The target is a bacterial glycosyltransferase involved in cell wall biogenesis.

Target sequence: MHTNLDKIKLTVITPVFNGEAFIEGCLQNVIEQNCPFAEHLIVDGGSKDKTVKILEDYSKKHSHIRFISENDNGQSDAMNKGIKMAKGDIISFLNVDDIYSYSFSKNLK

Starting nanobody, numbered sequentially along the chain: QVQLVETGGGLVQAGGSLRLSCAASGRTISDLDIAWFRQAPGTEREFVALIFDDDQEMYADSVKGRFVISRDNDKNMAYLQMNSLKSEDTAIYYCGALPKNPGRISLNADDYDYWGQGTQVTVSS

In silico complex, binder last:
Amino acid sequence: MHTNLDKIKLTVITPVFNGEAFIEGCLQNVIEQNCPFAEHLIVDGGSKDKTVKILEDYSKKHSHIRFISENDNGQSDAMNKGIKMAKGDIISFLNVDDIYSYSFSKNLK
Amino acid sequence: QVQLVETGGGLVQAGGSLRLSCAASGRTISDLDIAWFRQAPGTEREFVALIFDDDQEMYADSVKGRFVISRDNDKNMAYLQMNSLKSEDTAIYYCGALPKNPGRISLNADDYDYWGQGTQVTVSS
Repeated sequence: MHTNLDKIKLTVITPVFNGEAFIEGCLQNVIEQNCPFAEHLIVDGGSKDKTVKILEDYSKKHSHIRFISENDNGQSDAMNKGIKMAKGDIISFLNVDDIYSYSFSKNLK
Repeated sequence: QVQLVETGGGLVQAGGSLRLSCAASGRTISDLDIAWFRQAPGTEREFVALIFDDDQEMYADSVKGRFVISRDNDKNMAYLQMNSLKSEDTAIYYCGALPKNPGRISLNADDYDYWGQGTQVTVSS
């Protein structure tokens, strides 16, 4: 396909449930990676707190962020949904209370 | 406030094709997420396809590779091209819409605010 110019290569999958205390930091961590071929896919398990409102606000502002919110049967179910919906060939799981390392290896050769 | 009207349903032989249309009025579809659902007798409406405002598409597994969703913002129309039809595709097809929320994936009928009246698709063997 000669029209295949913009491809997401990496999907970061984050399951969340009632994660209002953590979700914004998690979203900002991935934003700060500034990776143009990555998407951040949040799988919300039907949160009752502010998690979904925060997701709505961020997804409007950041095109790499996608999310689904529906009741699920726990983290394994959320991870399976995320894999099915991922655009990227490479899958990375990021828990909502984890962060990617900020260390940039200046690697001495 | 938006009205949705589906057309293009009918009787078709297995292996055949149909193109469904969803005409929107009262509001531009560029402000909406548009999806197709279907309902066979005795079942709930099931997700078929969704098109986002950036023209990205999602499909139910049962129709991937056979159905194509699209939109024409100038005509205020959404479409569902249905190829390689099977008897299992027999259902009333509904166009659903909800206000645009970029990045939100809405696969449940309960997420949708506006519905058309539906159009019958019948696939004969």

All structures and binding outcomes here are computed predictions, and none has been measured in an experiment.

## Candidate 1

In the starting binder, R104 forms a salt bridge with target E56 and lies against target F67, while F52, A109 and D110 make no steady contact. Is the combined effect of F52->L, R104->H, A109->P and D110->E on affinity enhancing, neutral or detrimental?

Prediction: Enhancing. The pose shifts, with L52 meeting target M85, H104 keeping target F67 and hydrogen bonding to S69, and E110 bonding to target N71. Binder Q56 gains target R66 and M85, while I105 loses some packing. The new contacts plausibly outweigh the lost salt bridge. This design becomes the parent, on which further swaps are made.

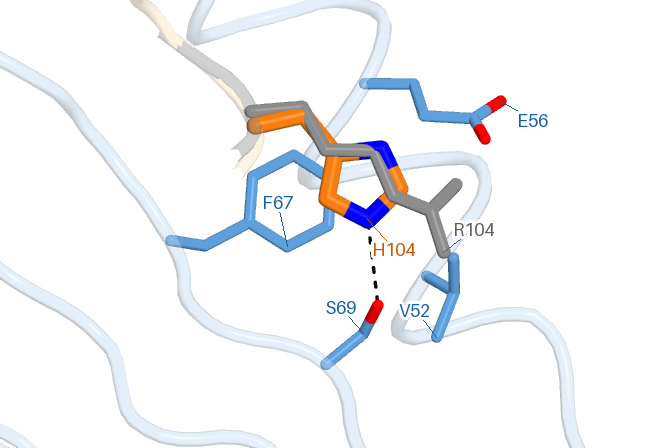
R104->H near target E56, F67 and S69, with the old side chain gray, the new one orange and target residues blue. In every panel, a dashed line is a polar contact in that particular model; the text goes by what most predictions agree on, which may be fewer bonds.

## Candidate 2

Binder D54 pairs with target K87, and N108 rests against target E70 and N71, bonding to the latter's backbone. With D54->G and N108->Y, is the complex more or less stable?

Prediction: Far less stable. No reliable pose emerges. Glycine cannot keep the salt bridge, and tyrosine may be too bulky for the asparagine site.

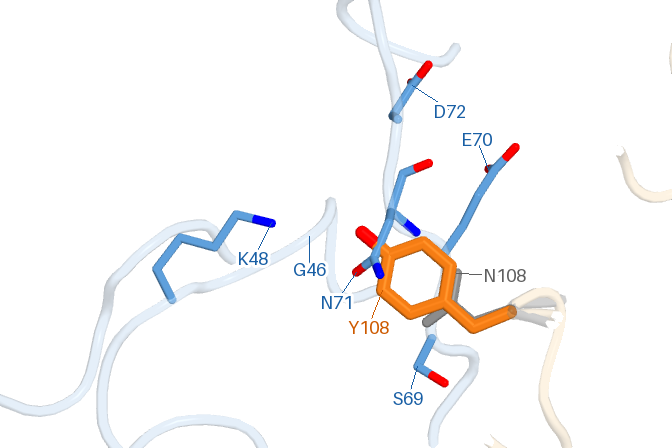
N108->Y on the parent's pose, near target E70 and N71.

## Candidate 3

Binder I105 touches target I68 and pairs backbones with F67 and S69. D54, N108 and E110 hold target K87, E70 and N71 between them. Is a variant with D54->S, I105->V, N108->D and E110->S likely to gain or lose affinity?

Prediction: Likely to lose a great deal. Its placement is uncertain, perhaps because several polar contacts are disturbed while valine offers less packing surface.

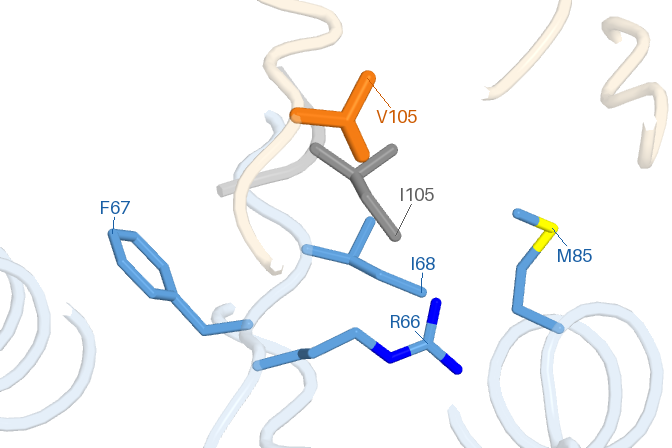
I105->V on the parent's pose, near target F67 and I68.

## Candidate 4

Binder Q56 hydrogen bonds to target R66 and the M85 backbone, while S106 only grazes target S69. How would you classify the effect of Q56->N with S106->Y on affinity?

Prediction: Strongly detrimental, with no dependable pose. Asparagine may fall short of glutamine's partners, or tyrosine may crowd the neighboring backbone pairing.

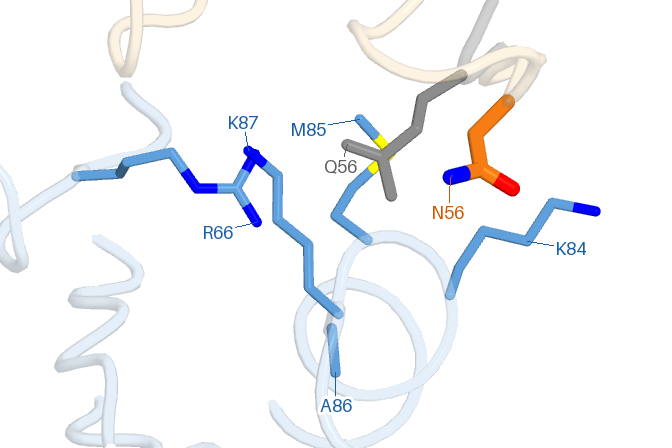
Q56->N on the parent's pose, near target R66 and M85.

## Candidate 5

Binder I105 and L107 both cover target I68, and L107 also reaches target E70 and K81. Do I105->T and L107->R make the complex more or less stable?

Prediction: Far less stable. The binder finds no convincing position. Polar replacements probably suit this hydrophobic patch poorly, and arginine brings positive charge toward target K81.

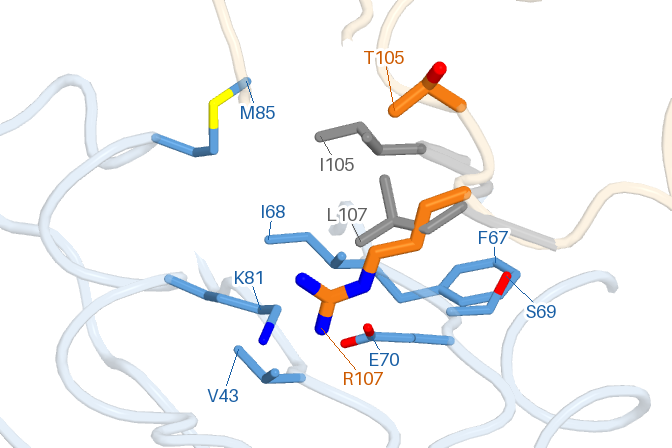
L107->R and I105->T on the parent's pose, near target I68, E70 and K81.

## Candidate 6

Binder L52 and Q56 lie against target M85, with Q56 also bonding to target R66. E57 brushes that methionine, and T28 has no steady partner. Do T28->A, L52->F, Q56->E and E57->T raise or lower affinity?

Prediction: Likely to lower it sharply, leaving no clear pose. Glutamate cannot donate glutamine's hydrogen bond to the target backbone, which is one possible cause among four swaps.

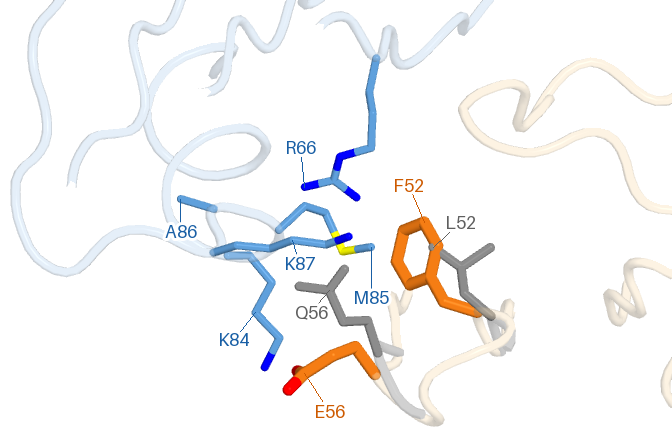
Q56->E and L52->F on the parent's pose, near target R66 and M85.

## Candidate 7

Binder G103 pairs backbones with target F67, while L52, D54 and N108 meet target M85, K87 and N71, respectively. Are L52->I, D54->S, G103->D and N108->D together enhancing, neutral or detrimental?

Prediction: Strongly detrimental. The binding mode is unresolved. Besides the missing salt bridge, the new aspartates may be repelled by target E56 and E70.

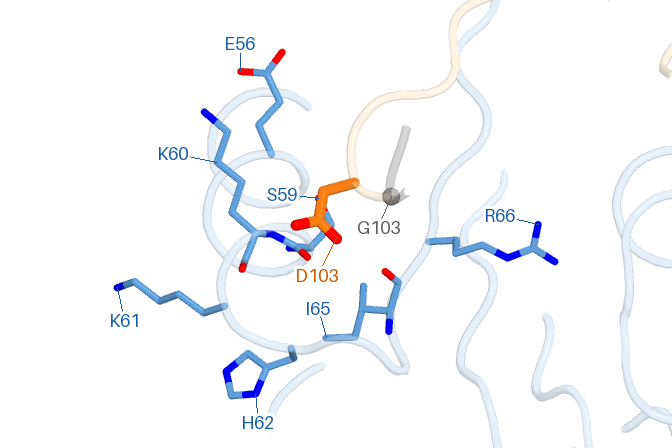
G103->D on the parent's pose, near target E56, S59 and R66.

## Candidate 8

Binder H104 contacts target F67 and S69, and E110 bonds to target N71. If H104->R and E110->D restore the starting residues, is the complex more or less stable?

Prediction: Far less stable. R104 regains its salt bridge to target E56, but the shorter D110 holds nothing steadily. Binder Q56, L107 and N108 also lose contacts. Histidine and glutamate, as a pair, appear to support a better seating than that salt bridge does.

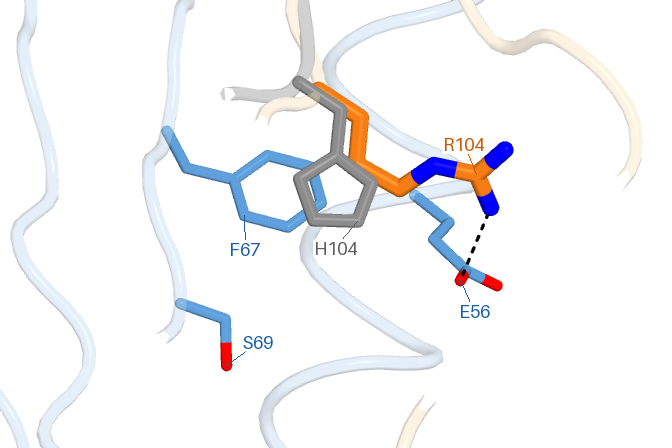
H104->R near target E56, F67 and S69.

## Candidate 9

The parent still bonds through H104 to target S69 and through E110 to target N71. Is a variant with H104->F and E110->S likely to gain or lose affinity?

Prediction: Likely to lose heavily, without a trustworthy pose. Phenylalanine keeps a ring but lacks histidine's hydrogen bonding atoms, and serine is probably too short to replace glutamate.

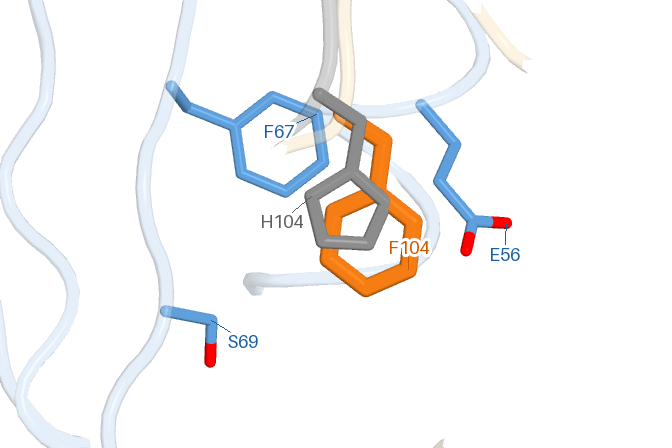
H104->F near target E56, F67 and S69.

## Candidate 10

Binder Q56, G103, H104 and N108 hydrogen bond to target R66, F67, S69 and N71, respectively. How would you classify the joint effect of Q56->V, G103->Y, H104->K and N108->K?

Prediction: Strongly detrimental. No reliable arrangement appears. Side-chain hydrogen bonds are probably disrupted across the interface, so no single swap can be blamed.

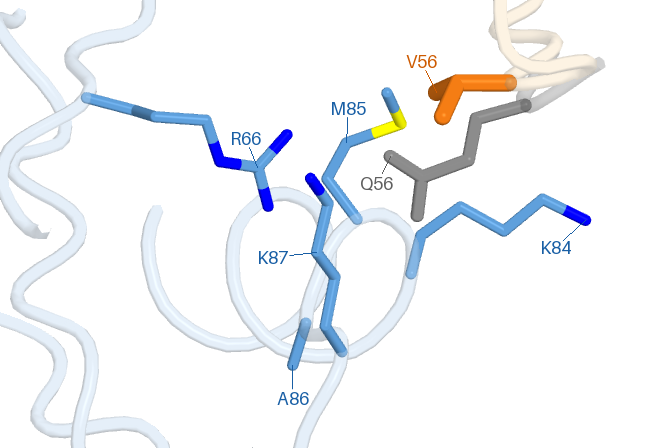
Q56->V on the parent's pose, near target R66 and M85.

## Candidate 11

Binder M58 rests on target K81 and M85, while G103 offers only its backbone to target F67. With M58->L and G103->M, is the complex more or less stable?

Prediction: More stable. L58 keeps the same partners, and M103 retains the backbone bond while adding packing against target S59, S63 and R66. Binder I105 regains target M85, Q56 trades its contacts for a bond to the target K84 backbone, and binder D61 comes near the like charge of target D77. The added packing is a likely reason, though neither swap is tested alone. This becomes the parent.

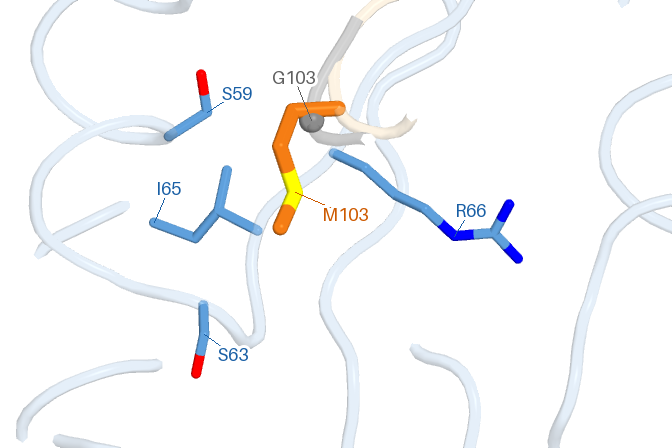
G103->M near target S59, S63 and R66.

## Candidate 12

Binder E57 skims target K84, and L107 sits against target I68, E70 and K81. Do E57->T and L107->M raise or lower affinity?

Prediction: Likely to lower it. T57 has no steady contact, and M107 loses target I68 while keeping its other partners. Binder L52 and Q56 gain packing on target M85, but Q56 loses its hydrogen bond. Branched leucine may fill its site better than methionine.

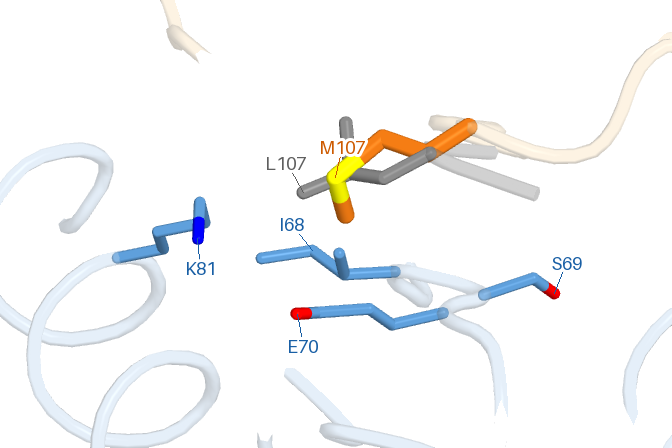
L107->M near target I68, E70 and K81.

## Candidate 13

Binder L52 now only grazes target M85, as Y59 does target K81. Is L52->F with Y59->D enhancing, neutral or detrimental?

Prediction: Strongly detrimental, with no settled pose. Such light contacts do not explain the loss, though removing tyrosine might disturb the nanobody's own structure.

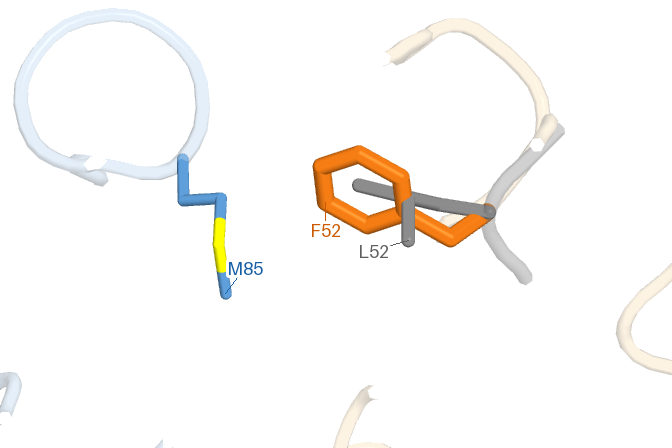
L52->F near target M85.

## Candidate 14

Binder N108 bonds to both the backbone and side chain of target N71, while L52 lightly meets target M85. Do L52->W and N108->S leave the complex more or less stable?

Prediction: Far less stable. The binder cannot be placed with confidence. Serine probably cannot reproduce the amide's bonds, and tryptophan may be too large.

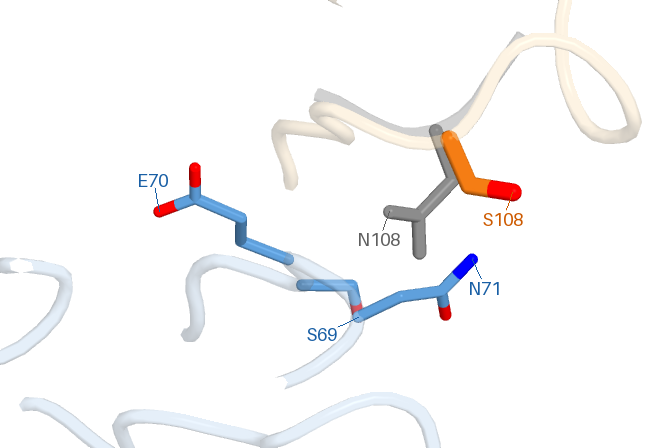
N108->S on the parent's pose, near target E70 and N71.

## Candidate 15

Binder L58 covers target K81 and M85, while L52, Y59 and S106 brush target M85, K81 and S69. Is affinity likely to rise or fall with L52->F, L58->I, Y59->P and S106->T?

Prediction: Likely to fall steeply, with no credible pose. Proline may distort the binder's backbone just where the neighboring swap reshapes the packing.

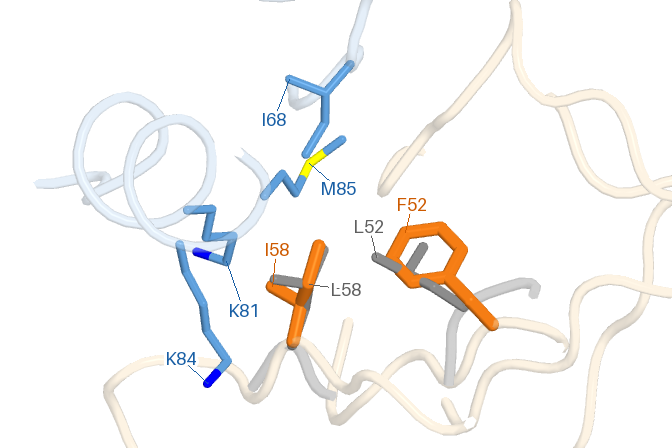
L58->I and L52->F on the parent's pose, near target K81 and M85.

## Candidate 16

Binder D54 forms a salt bridge with target K87, and N108 engages target E70 and N71. How would you classify D54->E with N108->D?

Prediction: Strongly detrimental. Although both swaps look conservative, the pose becomes uncertain. Aspartate lacks asparagine's hydrogen bond donor and may repel target E70, while the longer acid at 54 could also contribute.

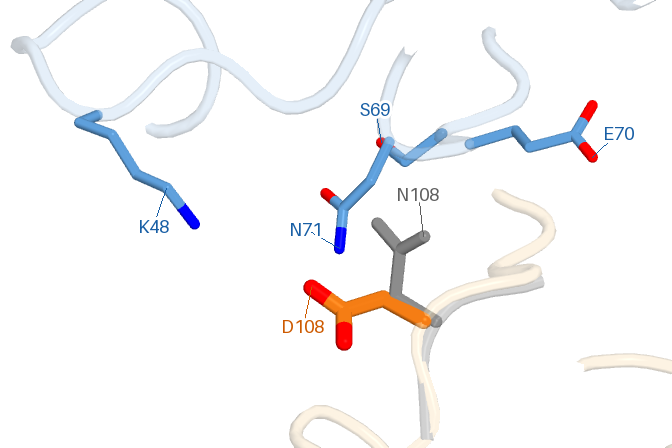
N108->D on the parent's pose, near target K48, E70 and N71.

## Candidate 17

Binder E57 just reaches target K84, and N108 bonds to target N71. With E57->L and N108->Q, is the complex more or less stable?

Prediction: Far less stable, with no clear binding mode. Glutamine keeps the amide but extends it, suggesting that reach matters at 108, unless the leucine is responsible.

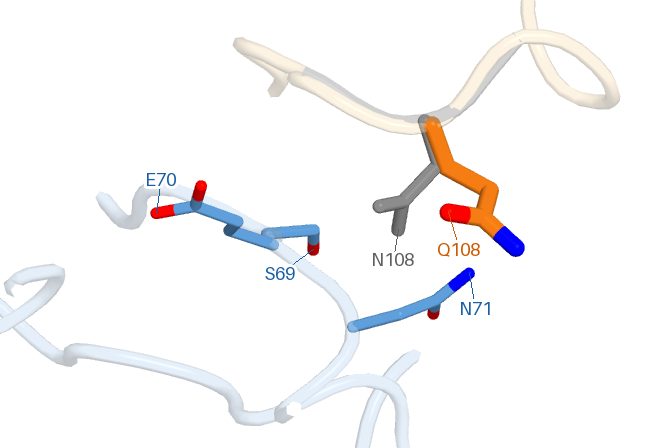
N108->Q on the parent's pose, near target E70 and N71.

## Candidate 18

Binder Q56 bonds to the backbone of target K84, and L98 has no lasting target contact. Is a variant with Q56->M and L98->R likely to gain or lose affinity?

Prediction: Likely to gain affinity. M56 lies against target K84 and M85, plausibly extending the hydrophobic cover beside binder L58. R98 makes no steady contact, so any contribution from it is unexplained. Both swaps pass into the parent.

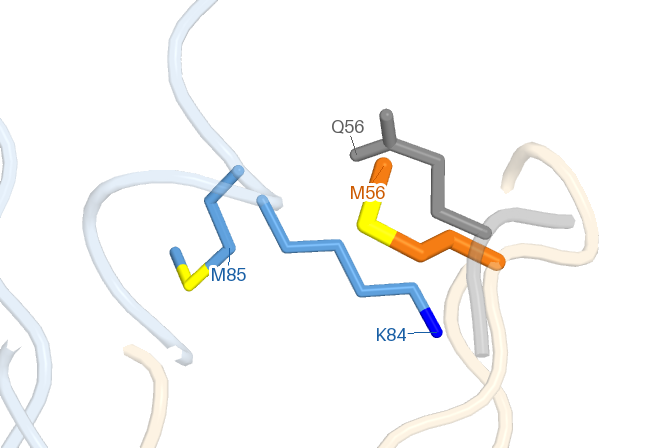
Q56->M near target K84 and M85.

## Candidate 19

Binder E57 now bonds through its backbone to target K84, and L107 still touches target I68, E70 and K81. In this parent, are E57->T and L107->M enhancing, neutral or detrimental?

Prediction: Strongly detrimental. Both positions keep their backbone bonds, but the pose shifts and M107 loses target I68 and E70. This again suggests that leucine's shape matters.

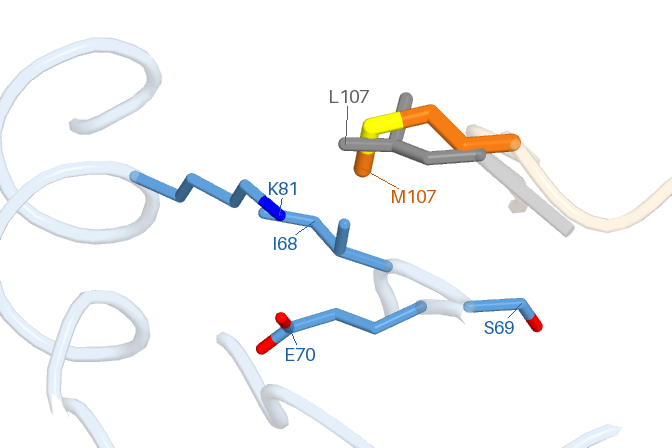
L107->M near target I68, S69, E70 and K81.

## What the predictions favor

Candidate 18 is the best design, carrying the swaps of candidates 1, 11 and 18. Its modelled interface is confident, and it is predicted to bind far better than the start.

Final sequence: QVQLVETGGGLVQAGGSLRLSCAASGRTISDLDIAWFRQAPGTEREFVALILDDDMELYADSVKGRFVISRDNDKNMAYLQMNSLKSEDTAIYYCGARPKNPMHISLNPEDYDYWGQGTQVTVSS

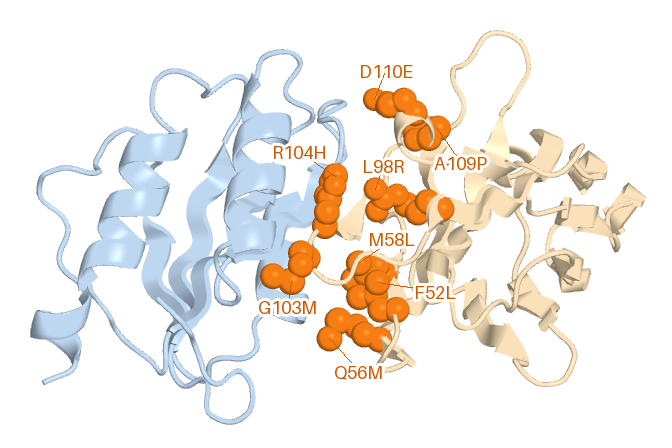
The final complex, with the target pale blue, the binder pale orange and side chains that differ from the start as orange spheres.

The predictions favor a CDR3 whose backbone at 103, 105 and 107 pairs with the target strand at F67 and S69. Hydrophobic side chains accompany that pairing: methionine at 103 against target S59 and S63, and isoleucine at 105 and leucine at 107 over target I68. Polar residues complete it, with H104 bonding to target S69, N108 to target N71, and E110 to target N71 and, by a salt bridge, K48.

In CDR2, they favor methionine at 56 and leucine at 58 against the target helix bearing K81, K84 and M85, with binder L52 and D54 retained.

They disfavor aromatic residues at 52, polar residues at 105 or 107, methionine at 107, shorter side chains at 110, and every replacement tried for D54, H104 or N108. Because the swaps always come in groups, these preferences are inferences, but together they point toward preserving the strand pairing and its polar contacts while adding nonpolar packing alongside.